# Reshaping a nanobody against a DUF61 family protein

The surface this nanobody covers is mainly one face of a helix, the loop leading into it, and a nearby strand and loop. It belongs to a DUF61 family protein from a Candidatus Bathyarchaeota archaeon.

Target: MNEEETRALLDFCLSLRNSLDNLISRLAPIKSIAELQAKIPSELKDLLTFEEDSRFFYVKPHQILGSETFARLLDLIKSFSGEYISAGKASHFRVPRGA

Starting nanobody: EVQLVESGGGTVQPGGSLRLSCEVSGTFDSIILAGWDRQAPGKQRELVATIDSGGDANYADSVKGRFAISRDKDKNTVYLEMNNLKPEDTAVYYCDVVYRPRGGLGFGYSWGQGTQVTVSS

Here is the predicted structure of the unmutated complex.
Amino acid sequence: MNEEETRALLDFCLSLRNSLDNLISRLAPIKSIAELQAKIPSELKDLLTFEEDSRFFYVKPHQILGSETFARLLDLIKSFSGEYISAGKASHFRVPRGA
Amino acid sequence: EVQLVESGGGTVQPGGSLRLSCEVSGTFDSIILAGWDRQAPGKQRELVATIDSGGDANYADSVKGRFAISRDKDKNTVYLEMNNLKPEDTAVYYCDVVYRPRGGLGFGYSWGQGTQVTVSS
Repeated sequence: MNEEETRALLDFCLSLRNSLDNLISRLAPIKSIAELQAKIPSELKDLLTFEEDSRFFYVKPHQILGSETFARLLDLIKSFSGEYISAGKASHFRVPRGA
Repeated sequence: EVQLVESGGGTVQPGGSLRLSCEVSGTFDSIILAGWDRQAPGKQRELVATIDSGGDANYADSVKGRFAISRDKDKNTVYLEMNNLKPEDTAVYYCDVVYRPRGGLGFGYSWGQGTQVTVSS
């Protein structure tokens, strides 16, 4: 297997793993803000404010995040089937609320 | 993988201006966040500014109103315009990015070698 074929196979496997993680998160959704906070490392929580409505849990930095910290938080949010929303002062991370 | 090359550093007098550039190259799907950090001799690395994929910029309090971060998505280049420079702005400035690797898995984080900015009276 040449270098290109090896890279392509690895990319496919990692994509499949990501898809499985997303499915697992949808089968075990976050149901409370306390549950979400318990899954976030304390050093990250110190930088964040948490809010919720009927559809989402919102995770908002209360200070500027460096790129490394941003990447760690984004990775965690994606593991909960969440996303980052760029909206100026209203920019935030959000996680779908379980029923 | 991603490589970053900073340029535009130099020596200026207090009150002067410089524009830093950071060219991002390599294999990636998209840049999620780009930023500038700085480190003065004997001090800890300090966050300066970030800009996300939607153009939302954030600044450290020490540079707010004096520095402006921007990006050119067509050239994959990140800029830091520095105005009204002060001696305390003297540092090595590092460009950094959070990117989505080709293939869409996880997120990568990379930074450059840095460019020296010296503000001397």

All structures and outcomes here come from computation, not experiment. Numbering runs sequentially along each chain rather than by an antibody scheme. Each step swaps residues in the incumbent, the best nanobody so far.

## Step 1: Asp52 to Ile, Gly54 to Asp

In CDR2, Asp52 hydrogen-bonds to the target's Tyr84 and Ser86, while Gly54 grazes Ser86. These swaps are predicted to reduce binding. The variant has no reliable placement. Ile cannot make Asp's side-chain hydrogen bonds, although either swap could be responsible.

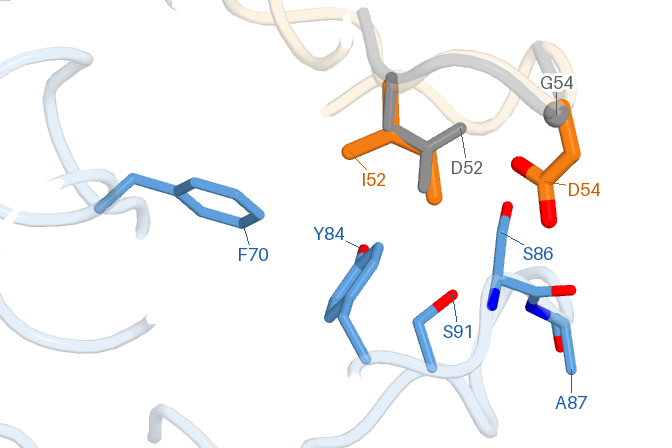
Asp52 to Ile and Gly54 to Asp near Tyr84 and Ser86, overlaid on the earlier pose, with old side chains gray, new ones orange and target residues blue. The close-ups each come from a single predicted structure, whose polar contacts are dashed; the text counts only contacts that most of the models share.

## Step 2: Leu105 to Ile, Tyr109 to Asp

In CDR3, Leu105 touches the target's Leu14, and Tyr109 rests against its Ser67 and Glu68. The resulting complex is likely looser than the incumbent's. Its geometry is uncertain, but Asp may be repelled by Glu68.

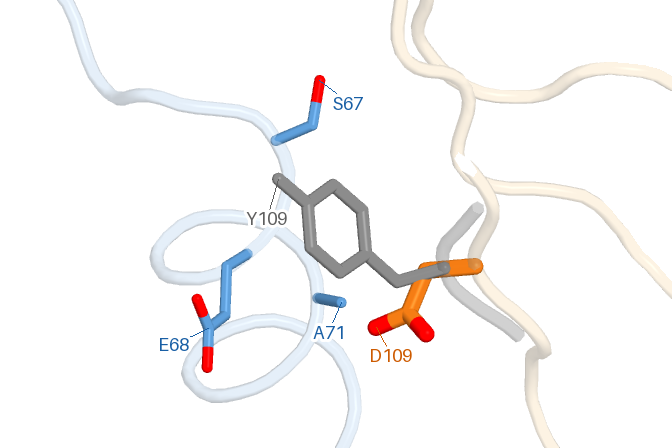
Tyr109 to Asp near target Ser67 and Glu68, overlaid on the earlier pose.

## Step 3: Thr50 to Val, Asn58 to Phe

Both CDR2 residues lie against the target's Ile64. Built into the incumbent, the pair loosens predicted binding. No dependable pose emerges, so added hydrophobicity does not automatically suit a hydrophobic neighbor.

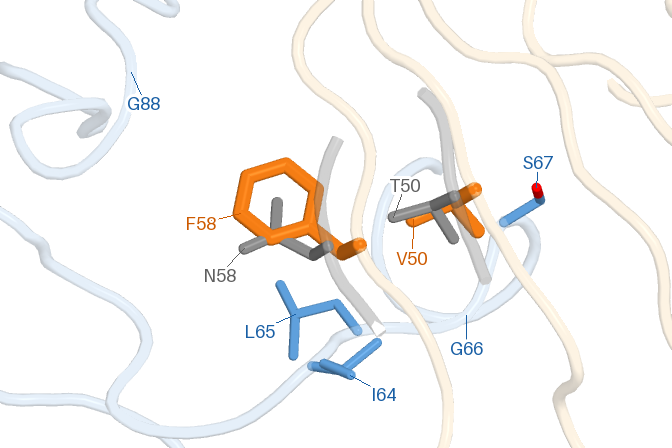
Thr50 to Val and Asn58 to Phe near target Ile64.

## Step 4: Gly35 to Asp

Gly35 in CDR1 just brushes the target's Ser67. Predicted affinity declines. The model cannot place this variant confidently; there may be little room for a side chain here.

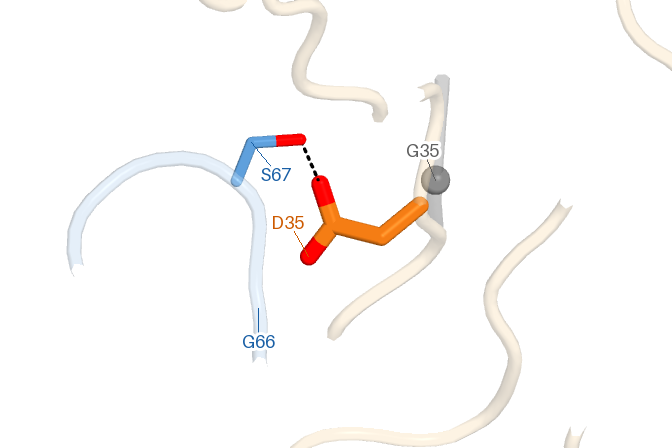
Gly35 to Asp near target Gly66 and Ser67.

## Step 5: Leu33 to Val, Asp56 to Gln

Leu33 in CDR1 meets the target's Ser67 and Phe70. Asp56 in CDR2 touches its Gly88 and hydrogen-bonds to its Ser91. The computed effect is to reduce binding. The pose is unresolved, though the shorter Val may reach Phe70 less well.

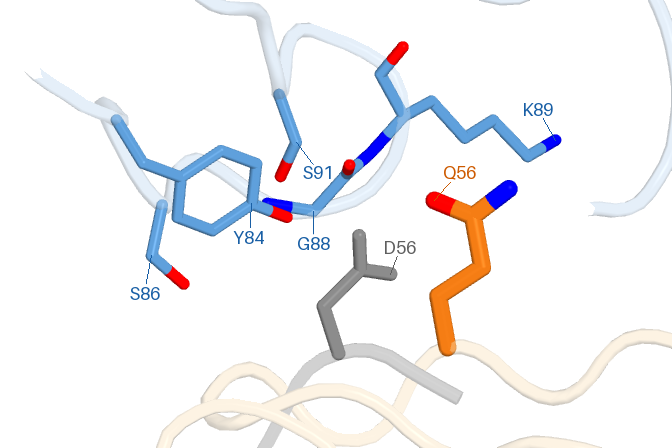
Asp56 to Gln near target Gly88 and Ser91.

## Step 6: Gly35 to Phe, Thr50 to Gln

Gly35 sits beside the target's Ser67, and Thr50 against its Ile64. This variant likely forms a looser complex. Its placement is again doubtful. Both swaps add bulk, consistent with crowding.

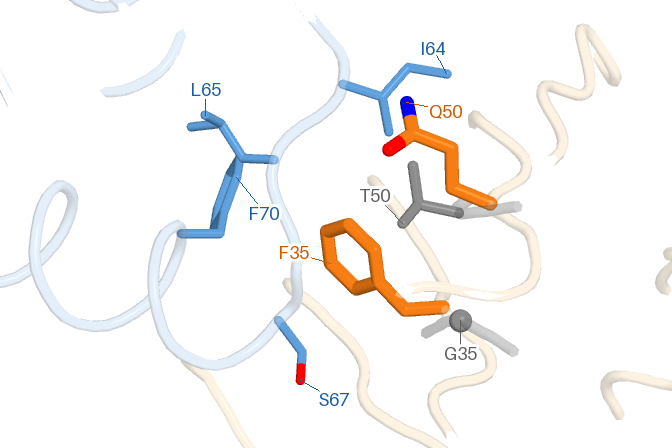
Gly35 to Phe and Thr50 to Gln near target Ile64 and Ser67.

## Step 7: Leu33 to Phe, Gly104 to Ser

Leu33 contacts the target's Ser67 and Phe70, whereas Gly104 in CDR3 has no lasting partner. Together, the swaps tighten predicted binding, and both carry forward. Phe33 keeps the same neighbors, and Ser104 stays off the target. Aromatic packing against Phe70 is a plausible cause, but Ser could also influence the loop's shape.

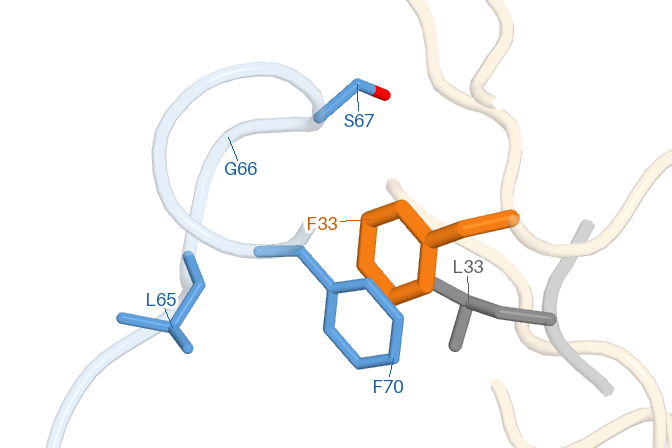
Leu33 to Phe near target Ser67 and Phe70.

## Step 8: Phe107 to Arg, Tyr109 to His

Phe107 in CDR3 covers the target's Leu74 and Asp75, and Tyr109 its Ser67 and Glu68. Modelled affinity falls below the incumbent's. His109 retains Tyr's neighbors. Arg107 touches Ala71 and forms a salt bridge with Asp75, but leaves Leu74. The bridge may not repay the lost hydrophobic contact, or His may be the problem.

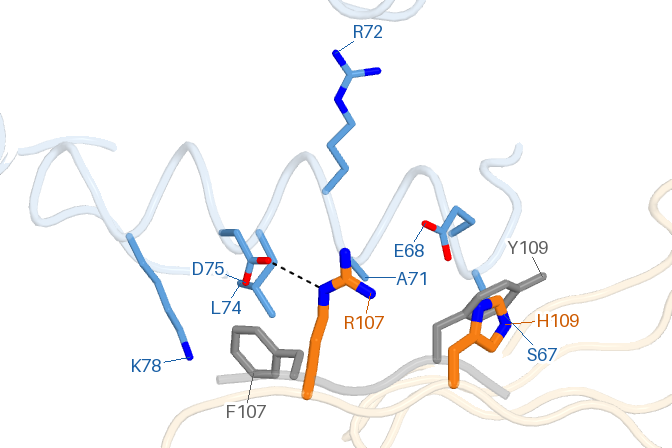
Phe107 to Arg and Tyr109 to His near target Glu68, Leu74 and Asp75.

## Step 9: Phe33 to Asn, Phe107 to Arg

These rings lie on the target helix, Phe33 at Ser67 and Phe70, Phe107 at Leu74 and Asp75. Replacing them sharply reduces predicted binding. No credible pose remains, perhaps because both hydrophobic contacts turn polar at once.

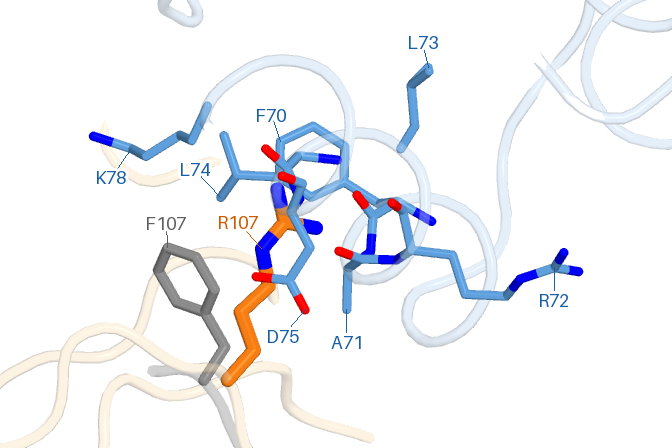
Phe107 to Arg near target Leu74 and Asp75, overlaid on the earlier pose.

## Step 10: Val97 to His, Tyr109 to Ser

Val97 in CDR3 skims the target's Ser67, while Tyr109 leans on Ser67 and Glu68. The complex is likely far looser. With no trustworthy pose, either losing Tyr's ring or accommodating His could explain it.

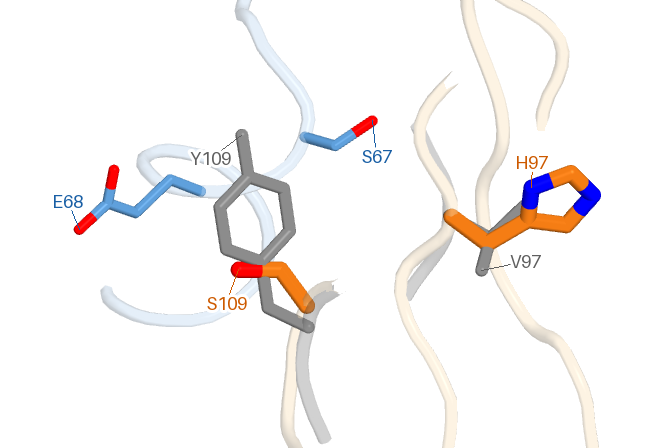
Val97 to His and Tyr109 to Ser near target Ser67 and Glu68, overlaid on the earlier pose.

## Step 11: Leu105 to Asp

Leu105 now contacts the target's Leu14 and Arg17. Introduced into the incumbent, Asp tightens predicted binding and is kept. It gives up both contacts and only grazes the target's Lys78. Attraction to that positive charge may help, but so light a contact does not establish the cause.

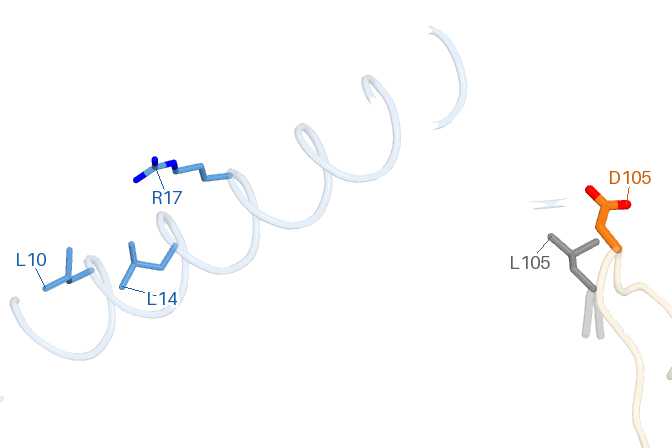
Leu105 to Asp near target Leu14 and Arg17.

## Step 12: Phe33 to Asp, Tyr109 to Asn

Phe33 rests on the target's Ser67 and Phe70, and Tyr109 on its Ser67 and Glu68. Predicted affinity drops steeply. The variant cannot be positioned reliably; small polar side chains probably cover this surface less well than rings.

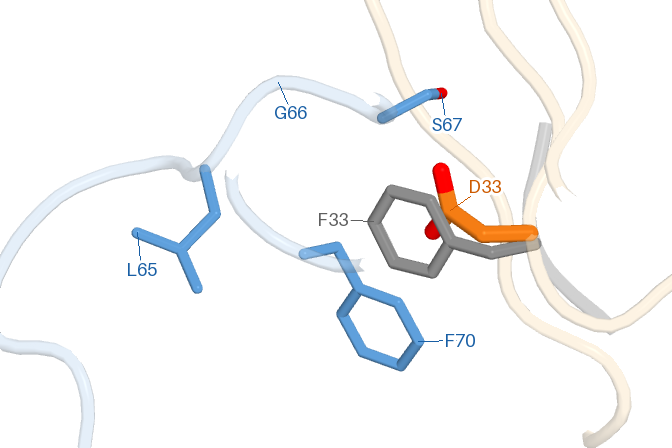
Phe33 to Asp near target Ser67 and Phe70, overlaid on the earlier pose.

## Step 13: Tyr109 to Phe

This swap removes only a hydroxyl from the ring beside the target's Ser67 and Glu68. Its computed effect is a large loss of binding. Phe touches the same residues, so the contacts do not explain the loss, though the hydroxyl appears to matter.

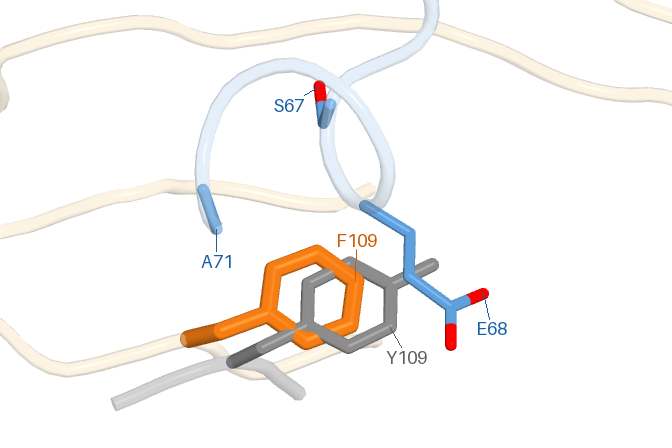
Tyr109 to Phe near target Ser67 and Glu68.

## Step 14: Asp56 to Tyr, Phe107 to Ile

Asp56 touches the target's Gly88 and hydrogen-bonds to its Ser91, while Phe107 lies over its Ala71, Leu74 and Asp75. The new complex is likely much tighter, and both swaps join the incumbent. Tyr56 loses the hydrogen bond but spans Gly88 and Lys89. Ile107 keeps Phe's partners and adds Lys78, and the nanobody's Ile32 gains contact with Leu74. Better packing at either site could explain the gain.

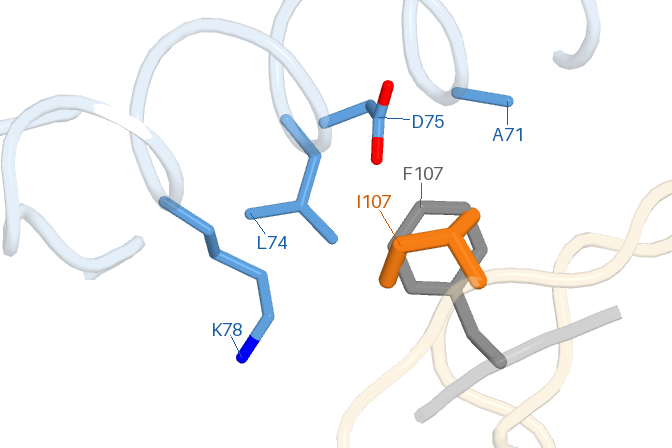
Phe107 to Ile near target Ala71, Leu74, Asp75 and Lys78.

## Step 15: Ile107 to Trp

Ile107 nestles among the target's Ala71, Leu74, Asp75 and Lys78. Putting Trp here loosens predicted binding. It hydrogen-bonds to Asp75 but loses Leu74 and Lys78, suggesting that a snug fit outweighs a new polar bond.

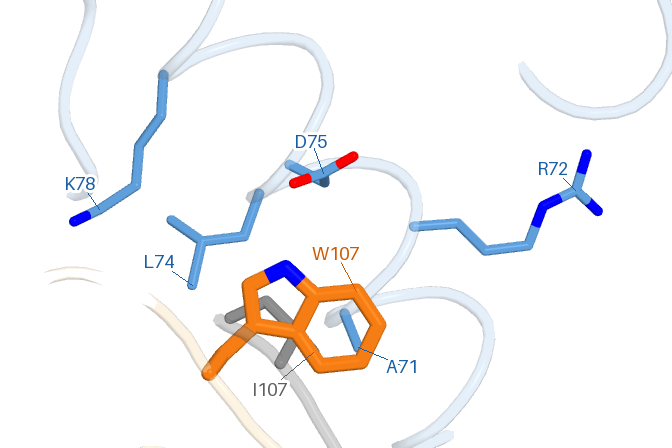
Ile107 to Trp near target Leu74, Asp75 and Lys78.

## Step 16: Phe33 to Asn, Asp105 to Trp

Phe33 meets the target's Ser67 and Phe70, and the backbone of Asp105 now hydrogen-bonds to its Lys78. Expected affinity declines. Asn33 retains only Phe70, Trp105 merely brushes Lys78, and the nanobody's Gly35 loses a backbone hydrogen bond to Ser67. Its Ile32 and Val98 gain contact with Phe70, apparently too little to compensate.

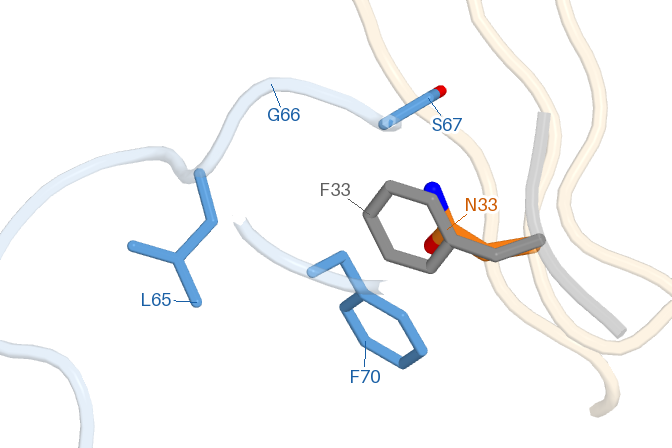
Phe33 to Asn near target Ser67 and Phe70.

## Step 17: Ile107 to Arg

Ile107 again starts against the target's Ala71, Leu74, Asp75 and Lys78. This swap is predicted to reduce binding greatly. The nanobody shifts, Arg107 finds no stable partner, and Gly35 loses its bond to Ser67. A long, charged side chain seems ill-suited to covering Leu74.

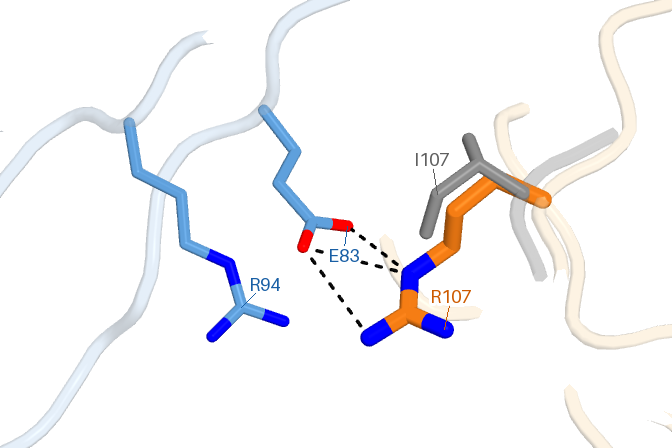
Ile107 to Arg with target Glu83 and Arg94, the old nanobody overlaid on the new pose.

## What this target wants

The best design comes from step 14 and carries Phe33, Tyr56, Ser104, Asp105 and Ile107. Its interface is confidently modelled, and its predicted binding far exceeds the starting nanobody's.

Final nanobody: EVQLVESGGGTVQPGGSLRLSCEVSGTFDSIIFAGWDRQAPGKQRELVATIDSGGYANYADSVKGRFAISRDKDKNTVYLEMNNLKPEDTAVYYCDVVYRPRGSDGIGYSWGQGTQVTVSS

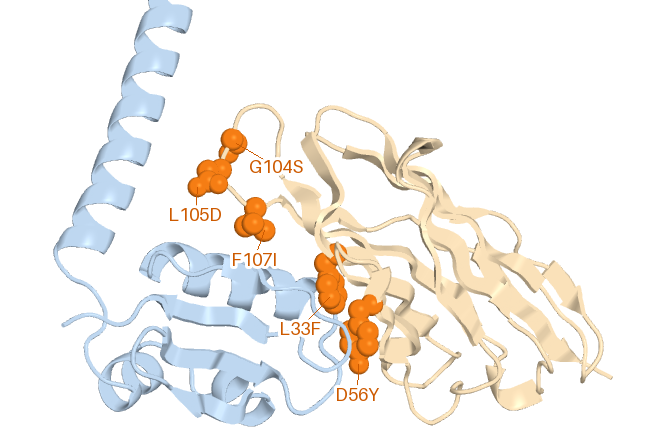
The final complex, with the target pale blue, the nanobody pale orange and changed side chains as orange spheres.

Along the target helix, the predictions favor hydrophobic packing: Phe33 against Phe70, and Ile32 and a compact Ile107 against Leu74. Near the target's Ser67, they favor Tyr109 with its hydroxyl and Gly35 without a side chain, alongside the untested Asp96 and Val98. Asp is preferred to Leu at nanobody position 105, near the target's Lys78.

In CDR2, the best model keeps Asp52 hydrogen-bonded to the target's Tyr84 and Ser86, modestly sized Thr50 and Asn58 against Ile64, and Tyr56 across Gly88 and Lys89. These preferences, like that for Phe33, rest on paired swaps and are less certain.

The predictions discourage Arg or Trp at nanobody position 107, replacing Tyr109, adding a side chain at 35 and, more tentatively, small polar residues at 33. Above all, they disfavor trading contact with the target's Leu74 for a polar bond to its Asp75.